A surface that mixes exposed aromatic rings with charged side chains poses a chemical problem: a binder must cover the rings without stranding the charges away from water or a polar partner. The target here, the ribosomal subunit interface protein from Betaproteobacteria, presented such a surface across two helices and a loop. The binder was a nanobody, and each round tested a substitution in the best design so far, called the current lead. Every structure and binding effect described here was inferred by computation, and none was measured.

Target sequence: MKIDIRSQGITVSDDLREHIERCVNFGLDWAEHDVDRIVVSLSDINGPRGGNDKRCHLRIPLSRMRDVVIEEVACDLQAAIAHAVDRAAGSLERSLSRQREFGPTPVFSAEE

Starting nanobody sequence: EVQLVESGGGLVQAGGSLRLSCVASGITISSSRLAWYRQPPGNERDWVATIMRGGTYYADSVKGRFTVSRDNAKNTLYLQMNSLEPEDTATYYCWDFRSGIWGQGTLVTVSS

The two are predicted to dock like this:
Amino acid sequence: MKIDIRSQGITVSDDLREHIERCVNFGLDWAEHDVDRIVVSLSDINGPRGGNDKRCHLRIPLSRMRDVVIEEVACDLQAAIAHAVDRAAGSLERSLSRQREFGPTPVFSAEE
Amino acid sequence: EVQLVESGGGLVQAGGSLRLSCVASGITISSSRLAWYRQPPGNERDWVATIMRGGTYYADSVKGRFTVSRDNAKNTLYLQMNSLEPEDTATYYCWDFRSGIWGQGTLVTVSS
Repeated sequence: MKIDIRSQGITVSDDLREHIERCVNFGLDWAEHDVDRIVVSLSDINGPRGGNDKRCHLRIPLSRMRDVVIEEVACDLQAAIAHAVDRAAGSLERSLSRQREFGPTPVFSAEE
Repeated sequence: EVQLVESGGGLVQAGGSLRLSCVASGITISSSRLAWYRQPPGNERDWVATIMRGGTYYADSVKGRFTVSRDNAKNTLYLQMNSLEPEDTATYYCWDFRSGIWGQGTLVTVSS
């Protein structure tokens, strides 16, 4: 699984990169046959209030269903990343379960 | 405080069976994303199985032979390993995604 890390206003240290890779690998290993790549976008949200919030945006590109897109905002970036991966895992599981029951049945099986 | 304690490892002959236990405290097994990993001697940790609210998931190498389950009353995760092969020899770890906590591991040795 390839991990594409992007950032704006946040320095991605070696420790942060390792945290992202651990969360993604351990959180999504169960889907290794369905997921080739994940895009992790991090940004520092400095609103008018001067908050210390960080944003983690996850996108899992999928070939036969809608991409999974998760956004988390928290003051602790490592926590935001872990929570975003957890939510992405849940969303992906629901989509794959629907695909097995109702989803991409080959069109010819119903018409012929 | 999250703690995970594995047990049930041992020496078994090829074709045999073992059941590993992972007793949890500080989390509720029924609502947690938990996984089994294994580390063969001299190798990296490999994903074995994951249990989520929506279902169970297995690595191809163990599918059909291993079953993950849980006992909510004992707050314990199980890994039933059947038809064991020498390649299954490893230290087996229980892992909680949200806390990032690993157990200390239990050694399984499969002899021919």

Residues are numbered sequentially along each chain, not by an antibody scheme. In the starting model, the nanobody's Tyr37, Trp95, Phe97 and Trp102 gathered around target Phe26, while its Trp47, Thr50, Met52 and Tyr57 met target Trp30. Binder Arg33 and Arg98 formed salt bridges with target Asp86.

The first round tested Tyr57Asp in CDR2, where the tyrosine rested against target Trp30. Predicted affinity was lower. The variant could not be placed reliably on the target, so its contacts were unknown, but a short, charged aspartate was probably a poor substitute for a broad ring beside tryptophan.

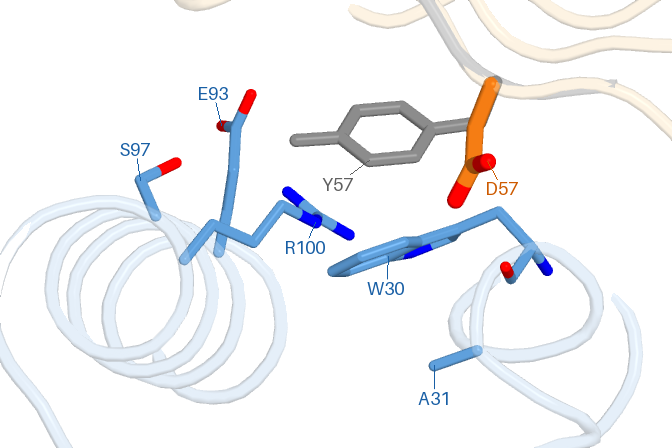
Tyr57Asp overlaid on the earlier pose, with the old side chain in gray, the new one in orange, and target residues including Trp30 and Glu93 in blue. The close-ups each come from a single predicted structure, whose polar contacts are dashed; the text counts only contacts that most of the models share.

The second round tried Tyr57Phe, which kept the ring that touched target Trp30 and removed only its hydroxyl. The calculation disfavored it, and no dependable binding arrangement emerged. This suggested that the hydroxyl mattered too, although the starting contacts did not show why.

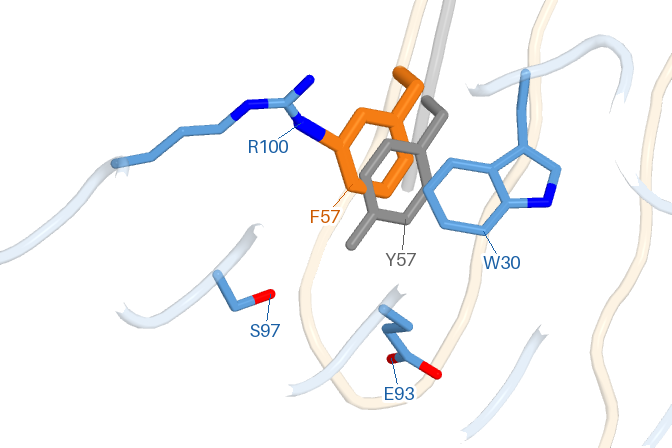
Tyr57Phe beside target Trp30, Glu93, Ser97 and Arg100.

Tyr57Lys next exchanged the same ring on target Trp30 for a flexible, positively charged chain. Predicted binding was reduced, and the variant's position was uncertain. Lysine's methylene groups offer some nonpolar surface, but presumably could not stand in for tyrosine's flat face and hydroxyl.

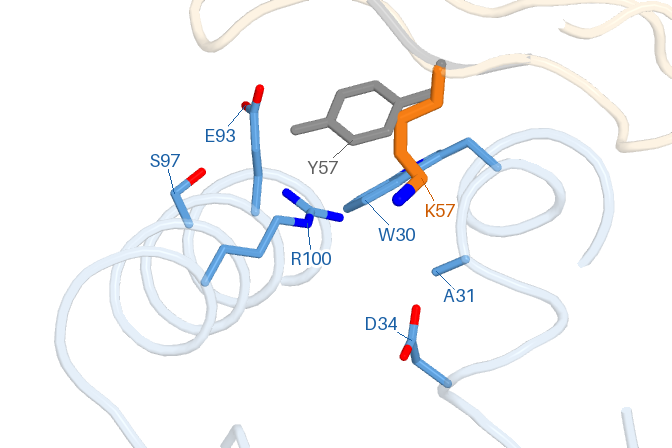
Tyr57Lys superimposed on the earlier pose, near target Trp30, Asp34 and Glu93.

The fourth round moved to CDR3 with Arg98Lys, replacing an arginine that formed a salt bridge with target Asp86. Predicted binding was essentially unchanged, and the starting design remained the current lead. The lysine made no persistent contact with the target. That particular salt bridge therefore seemed dispensable, at least while the side chain stayed flexible and positive.

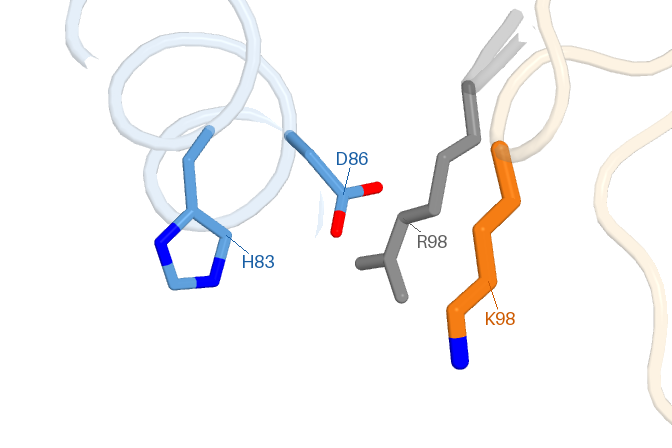
Arg98Lys with target His83 and Asp86.

Tyr57Val put a small, branched hydrocarbon in place of the tyrosine lying against target Trp30. This variant was predicted to bind worse, and it gave no trustworthy model of the complex. Hydrophobicity alone was apparently insufficient, since valine has neither the reach nor the polar tip of tyrosine.

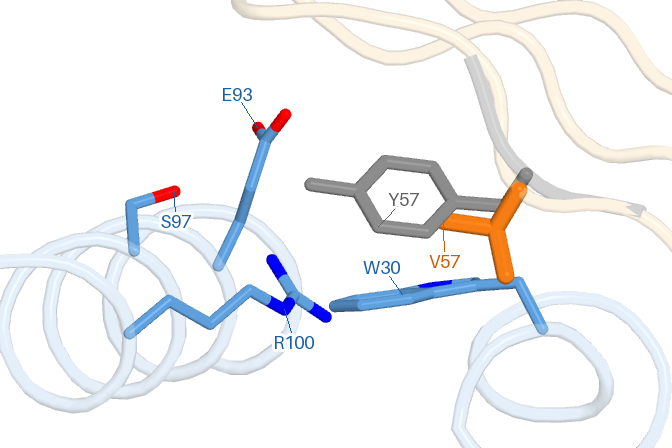
Tyr57Val laid onto the earlier pose, with target Trp30, Glu93 and Ser97.

In the sixth round, Arg33Lys altered a CDR1 residue that held target Asp86 through both a salt bridge and a hydrogen bond to its backbone. The predicted effect was negative, with no well-defined pose. Lysine preserved the charge, so the likely loss was arginine's guanidinium group, which can donate hydrogen bonds in several directions at once. The same conservative exchange had thus fared differently at two positions facing the same aspartate.

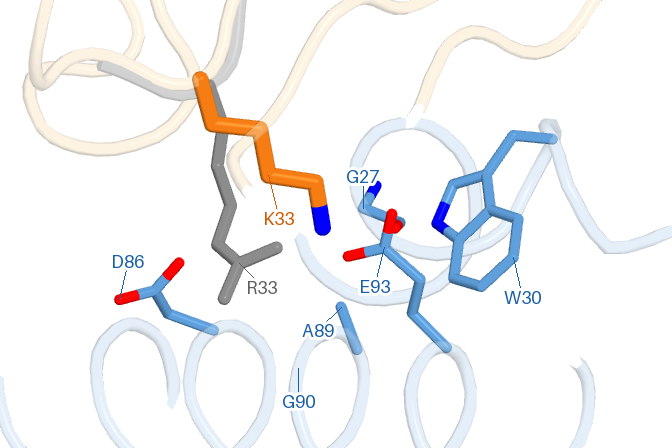
Arg33Lys overlaid on the earlier pose, near target Asp86, Ala89 and Gly90.

The seventh round introduced Phe97Ile in CDR3, where the phenylalanine touched target Phe26, Gly27, Val85 and Asp86. Predicted affinity was higher, and the variant became the current lead. Isoleucine gave up Phe26 but kept the other partners. Elsewhere, binder Arg33 gained contact with target Gly90, binder Trp95 with target Gly27, and binder Arg98 with target His83, while binder Asp60 lost its hydrogen bond to target His33. A more compact hydrophobic group may have fitted better between the helices and let its neighbors settle closer.

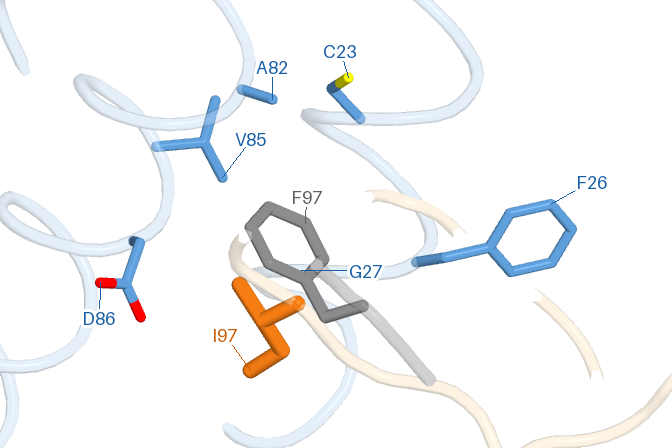
Phe97Ile among target Phe26, Gly27, Val85 and Asp86.

With Ile97 carried forward, Arg98Tyr replaced an arginine that now lay against target His83 and Asp86 and still paired with the latter's charge. The calculation strongly disfavored the substitution, and the binder's placement became unreliable. Because lysine had been tolerated earlier without a salt bridge, the likelier causes were the loss of positive charge, the bulk of a rigid ring, or both.

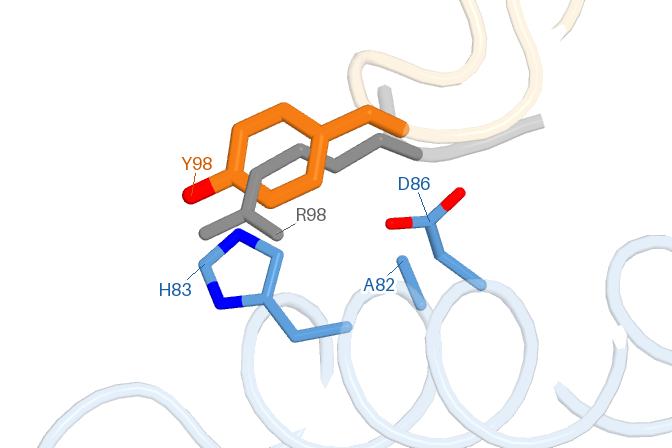
Arg98Tyr beside target Ala82, His83 and Asp86.

The ninth round tested Tyr57Glu. In the current lead, this tyrosine touched target Trp30 and Glu93 and also formed a hydrogen bond with Glu93. Predicted binding was reduced, and no convincing pose was found. Glutamate removed the ring and probably brought a negative charge near the target's carboxylate. A need for both ring and hydroxyl would account for all the substitutions tried here, including phenylalanine.

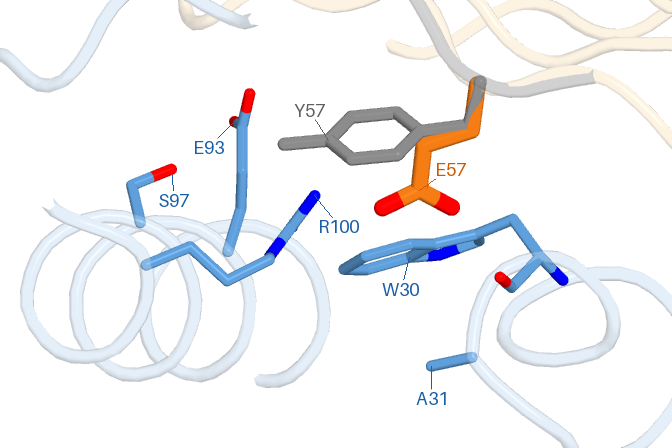
Tyr57Glu superimposed on the earlier pose, with target Trp30, Glu93 and Arg100.

Arg33Trp came next. The arginine was bonded to the side chain and backbone of target Asp86, touched target Gly90, and sat near the like charge of target Arg94. Predicted affinity was much lower with tryptophan, and the new contacts could not be assigned with confidence. Any relief of repulsion from Arg94 was probably outweighed by losing the hold on Asp86 and having to accommodate a large indole.

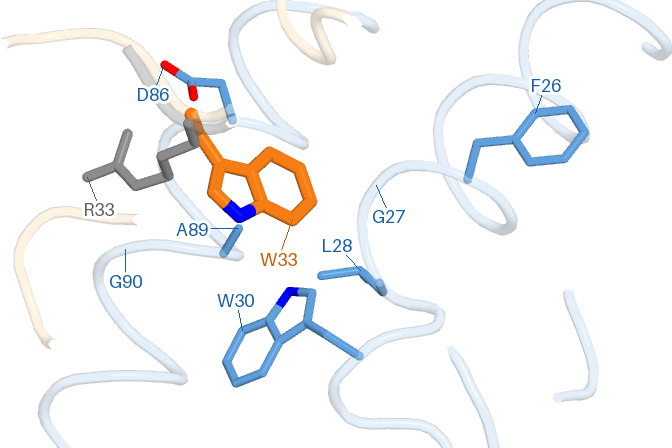
Arg33Trp laid onto the earlier pose, among target Trp30, Asp86 and Gly90.

The eleventh round, Arg33Phe, tried a smaller, wholly nonpolar ring in place of that same partner of target Asp86. This variant was predicted to bind far worse and also lacked a reliable pose. Taken together, lysine, tryptophan and phenylalanine suggested that the position needed arginine's combination of charge and hydrogen-bonding geometry.

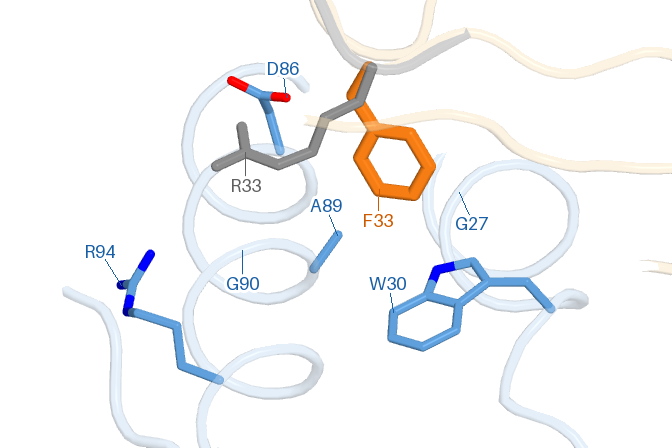
Arg33Phe overlaid on the earlier pose, near target Asp86, Gly90 and Arg94.

Arg98His then substituted a shorter, mostly neutral imidazole for the arginine that contacted target His83 and bridged to target Asp86. The predicted effect was negative. Histidine still touched Asp86 and formed a hydrogen bond with it, but the salt bridge and the His83 contact were gone. Binder Arg33 also lost its bond to the Asp86 backbone and its contact with target Gly90, and binder Ile97 parted from target Val85. As with tyrosine, a ring with little or no charge seemed less suitable than a flexible cation.

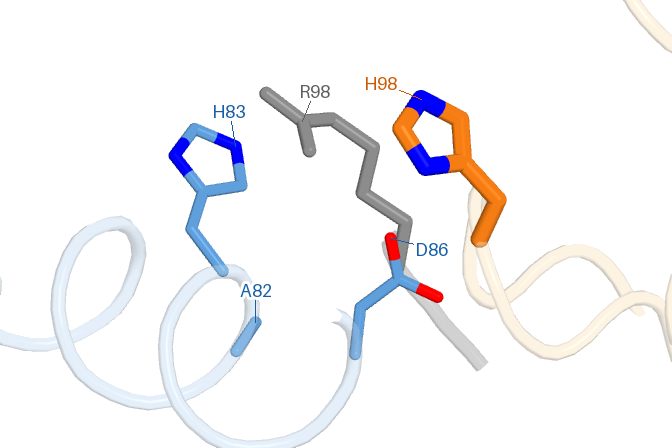
Arg98His with target Ala82, His83 and Asp86.

The thirteenth round made the CDR2 substitution Met52Leu, where methionine lay against target Trp30, Ala89 and Glu93. Predicted binding was greatly improved, and Leu52 joined Ile97 in the current lead. Leucine kept Trp30 and Glu93 but no longer reached Ala89. Binder Tyr37 gained a hydrogen bond to the backbone of target Asn25, binder Trp95 traded target Gly27 for Arg22, and binder Arg33 lost contact with target Gly90. These shifts did not readily explain so large a gain. One possibility is that leucine, with fewer rotatable bonds, covered Trp30 at a smaller cost in flexibility.

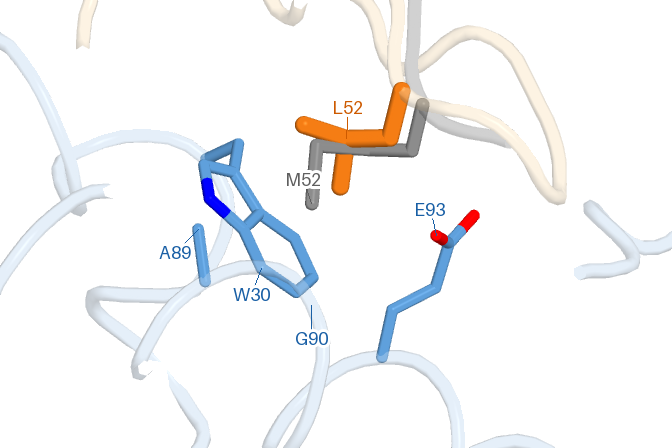
Met52Leu beside target Trp30, Ala89 and Glu93.

On that background, Trp95Tyr changed a CDR3 residue that touched target Arg22 and Phe26. The calculation favored it, making this variant the current lead. Tyrosine retained only the contact with Phe26. Binder Tyr37 lost its bond to the target Asn25 backbone and its packing against target Asp29, while binder Arg45 came near the like charge of target Arg22. The contacts alone did not account for the improvement, though a smaller ring may have fitted more comfortably among the aromatics around Phe26.

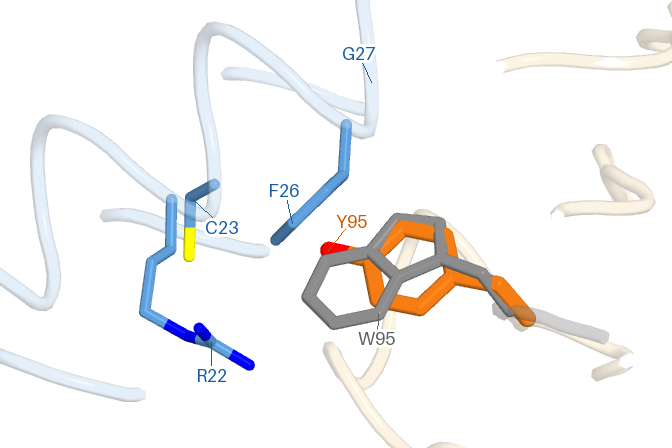
Trp95Tyr with target Arg22, Cys23, Phe26 and Gly27.

The fifteenth round, Gly54Ser, added a side chain to a CDR2 glycine whose backbone formed a hydrogen bond with target Glu93. Predicted affinity was far lower. Serine kept the backbone bond, added a hydrogen bond of its own and rested against Glu93, but binder Tyr57 lost both its bond to and its packing against that glutamate. The serine may have displaced a more valuable interaction, or strained a loop conformation suited to glycine. A new hydrogen bond has to be weighed against what it disturbs.

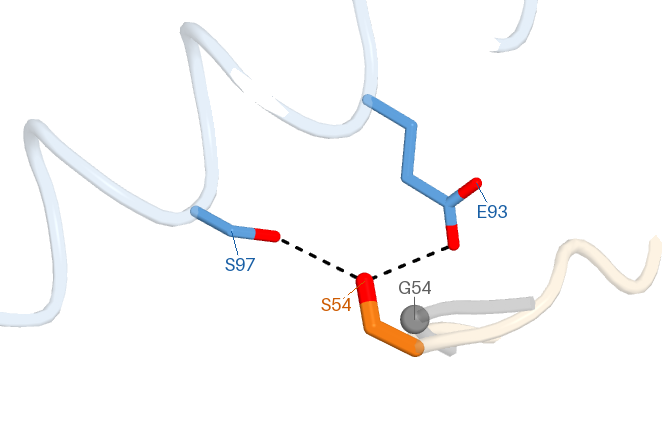
Gly54Ser near target Glu93 and Ser97.

Ile97Thr placed a smaller, polar, still branched side chain where isoleucine met target Gly27, Val85 and Asp86. Predicted binding was sharply reduced. Threonine only grazed target Phe26, and the nanobody shifted on the target. Binder Arg33, Trp47 and Arg53 picked up contacts with target Ala89, Glu32 and Glu93, respectively, but hydrogen bonds were lost between binder Tyr37 and the target Phe26 backbone and between the binder Gly55 backbone and target Glu93. Nonpolar bulk at position 97 probably helped to seat the whole interface.

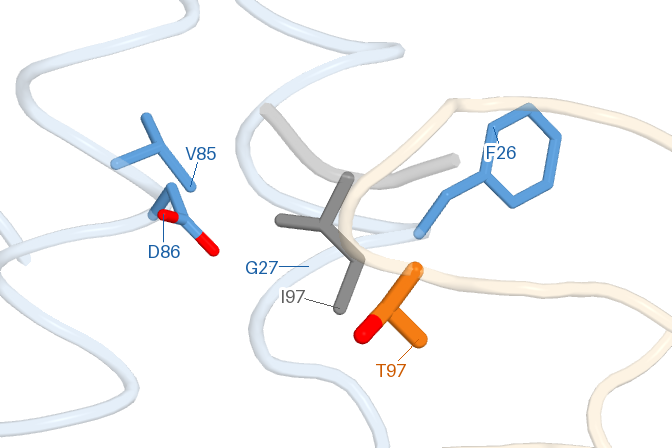
Ile97Thr among target Phe26, Gly27, Val85 and Asp86.

The best design overall carried Met52Leu, Trp95Tyr and Phe97Ile. It was predicted to bind far better than the starting nanobody, and its interface was modelled with confidence.

Final nanobody sequence: EVQLVESGGGLVQAGGSLRLSCVASGITISSSRLAWYRQPPGNERDWVATILRGGTYYADSVKGRFTVSRDNAKNTLYLQMNSLEPEDTATYYCYDIRSGIWGQGTLVTVSS

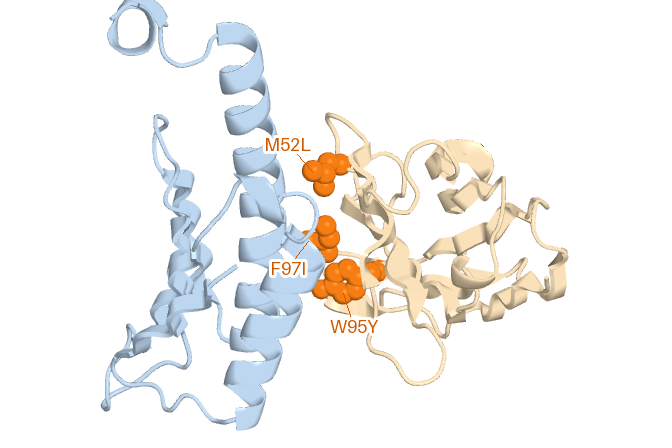
The whole final complex, with the target in pale blue, the binder in pale orange, and the side chains that differ from the start as orange spheres.

For this target, the predictions favored well-fitted nonpolar packing bordered by specific polar contacts. Target Phe26 was covered by binder Tyr37, Tyr95 and Trp102, with tyrosine preferred to tryptophan at 95. Target Trp30 was covered by binder Trp47, Thr50, Leu52 and Tyr57, with leucine strongly preferred to methionine at 52. Binder positions 37, 47, 50 and 102 were never varied, so their preferences remained unknown. Between the helices, binder position 97 did best with a compact hydrophobic side chain, isoleucine ranking above phenylalanine and far above threonine.

Around target Asp86, the calculations favored arginine at binder position 33 and a flexible cation at 98, where lysine had matched arginine in the starting design. Around target Glu93, they favored tyrosine at binder position 57 and glycine at 54, whose backbone shared the glutamate with that of binder Gly55. The changes they advised against were rings at 33 or 98, lysine at 33, a serine side chain at 54, a small polar residue at 97, and the loss of either ring or hydroxyl at 57.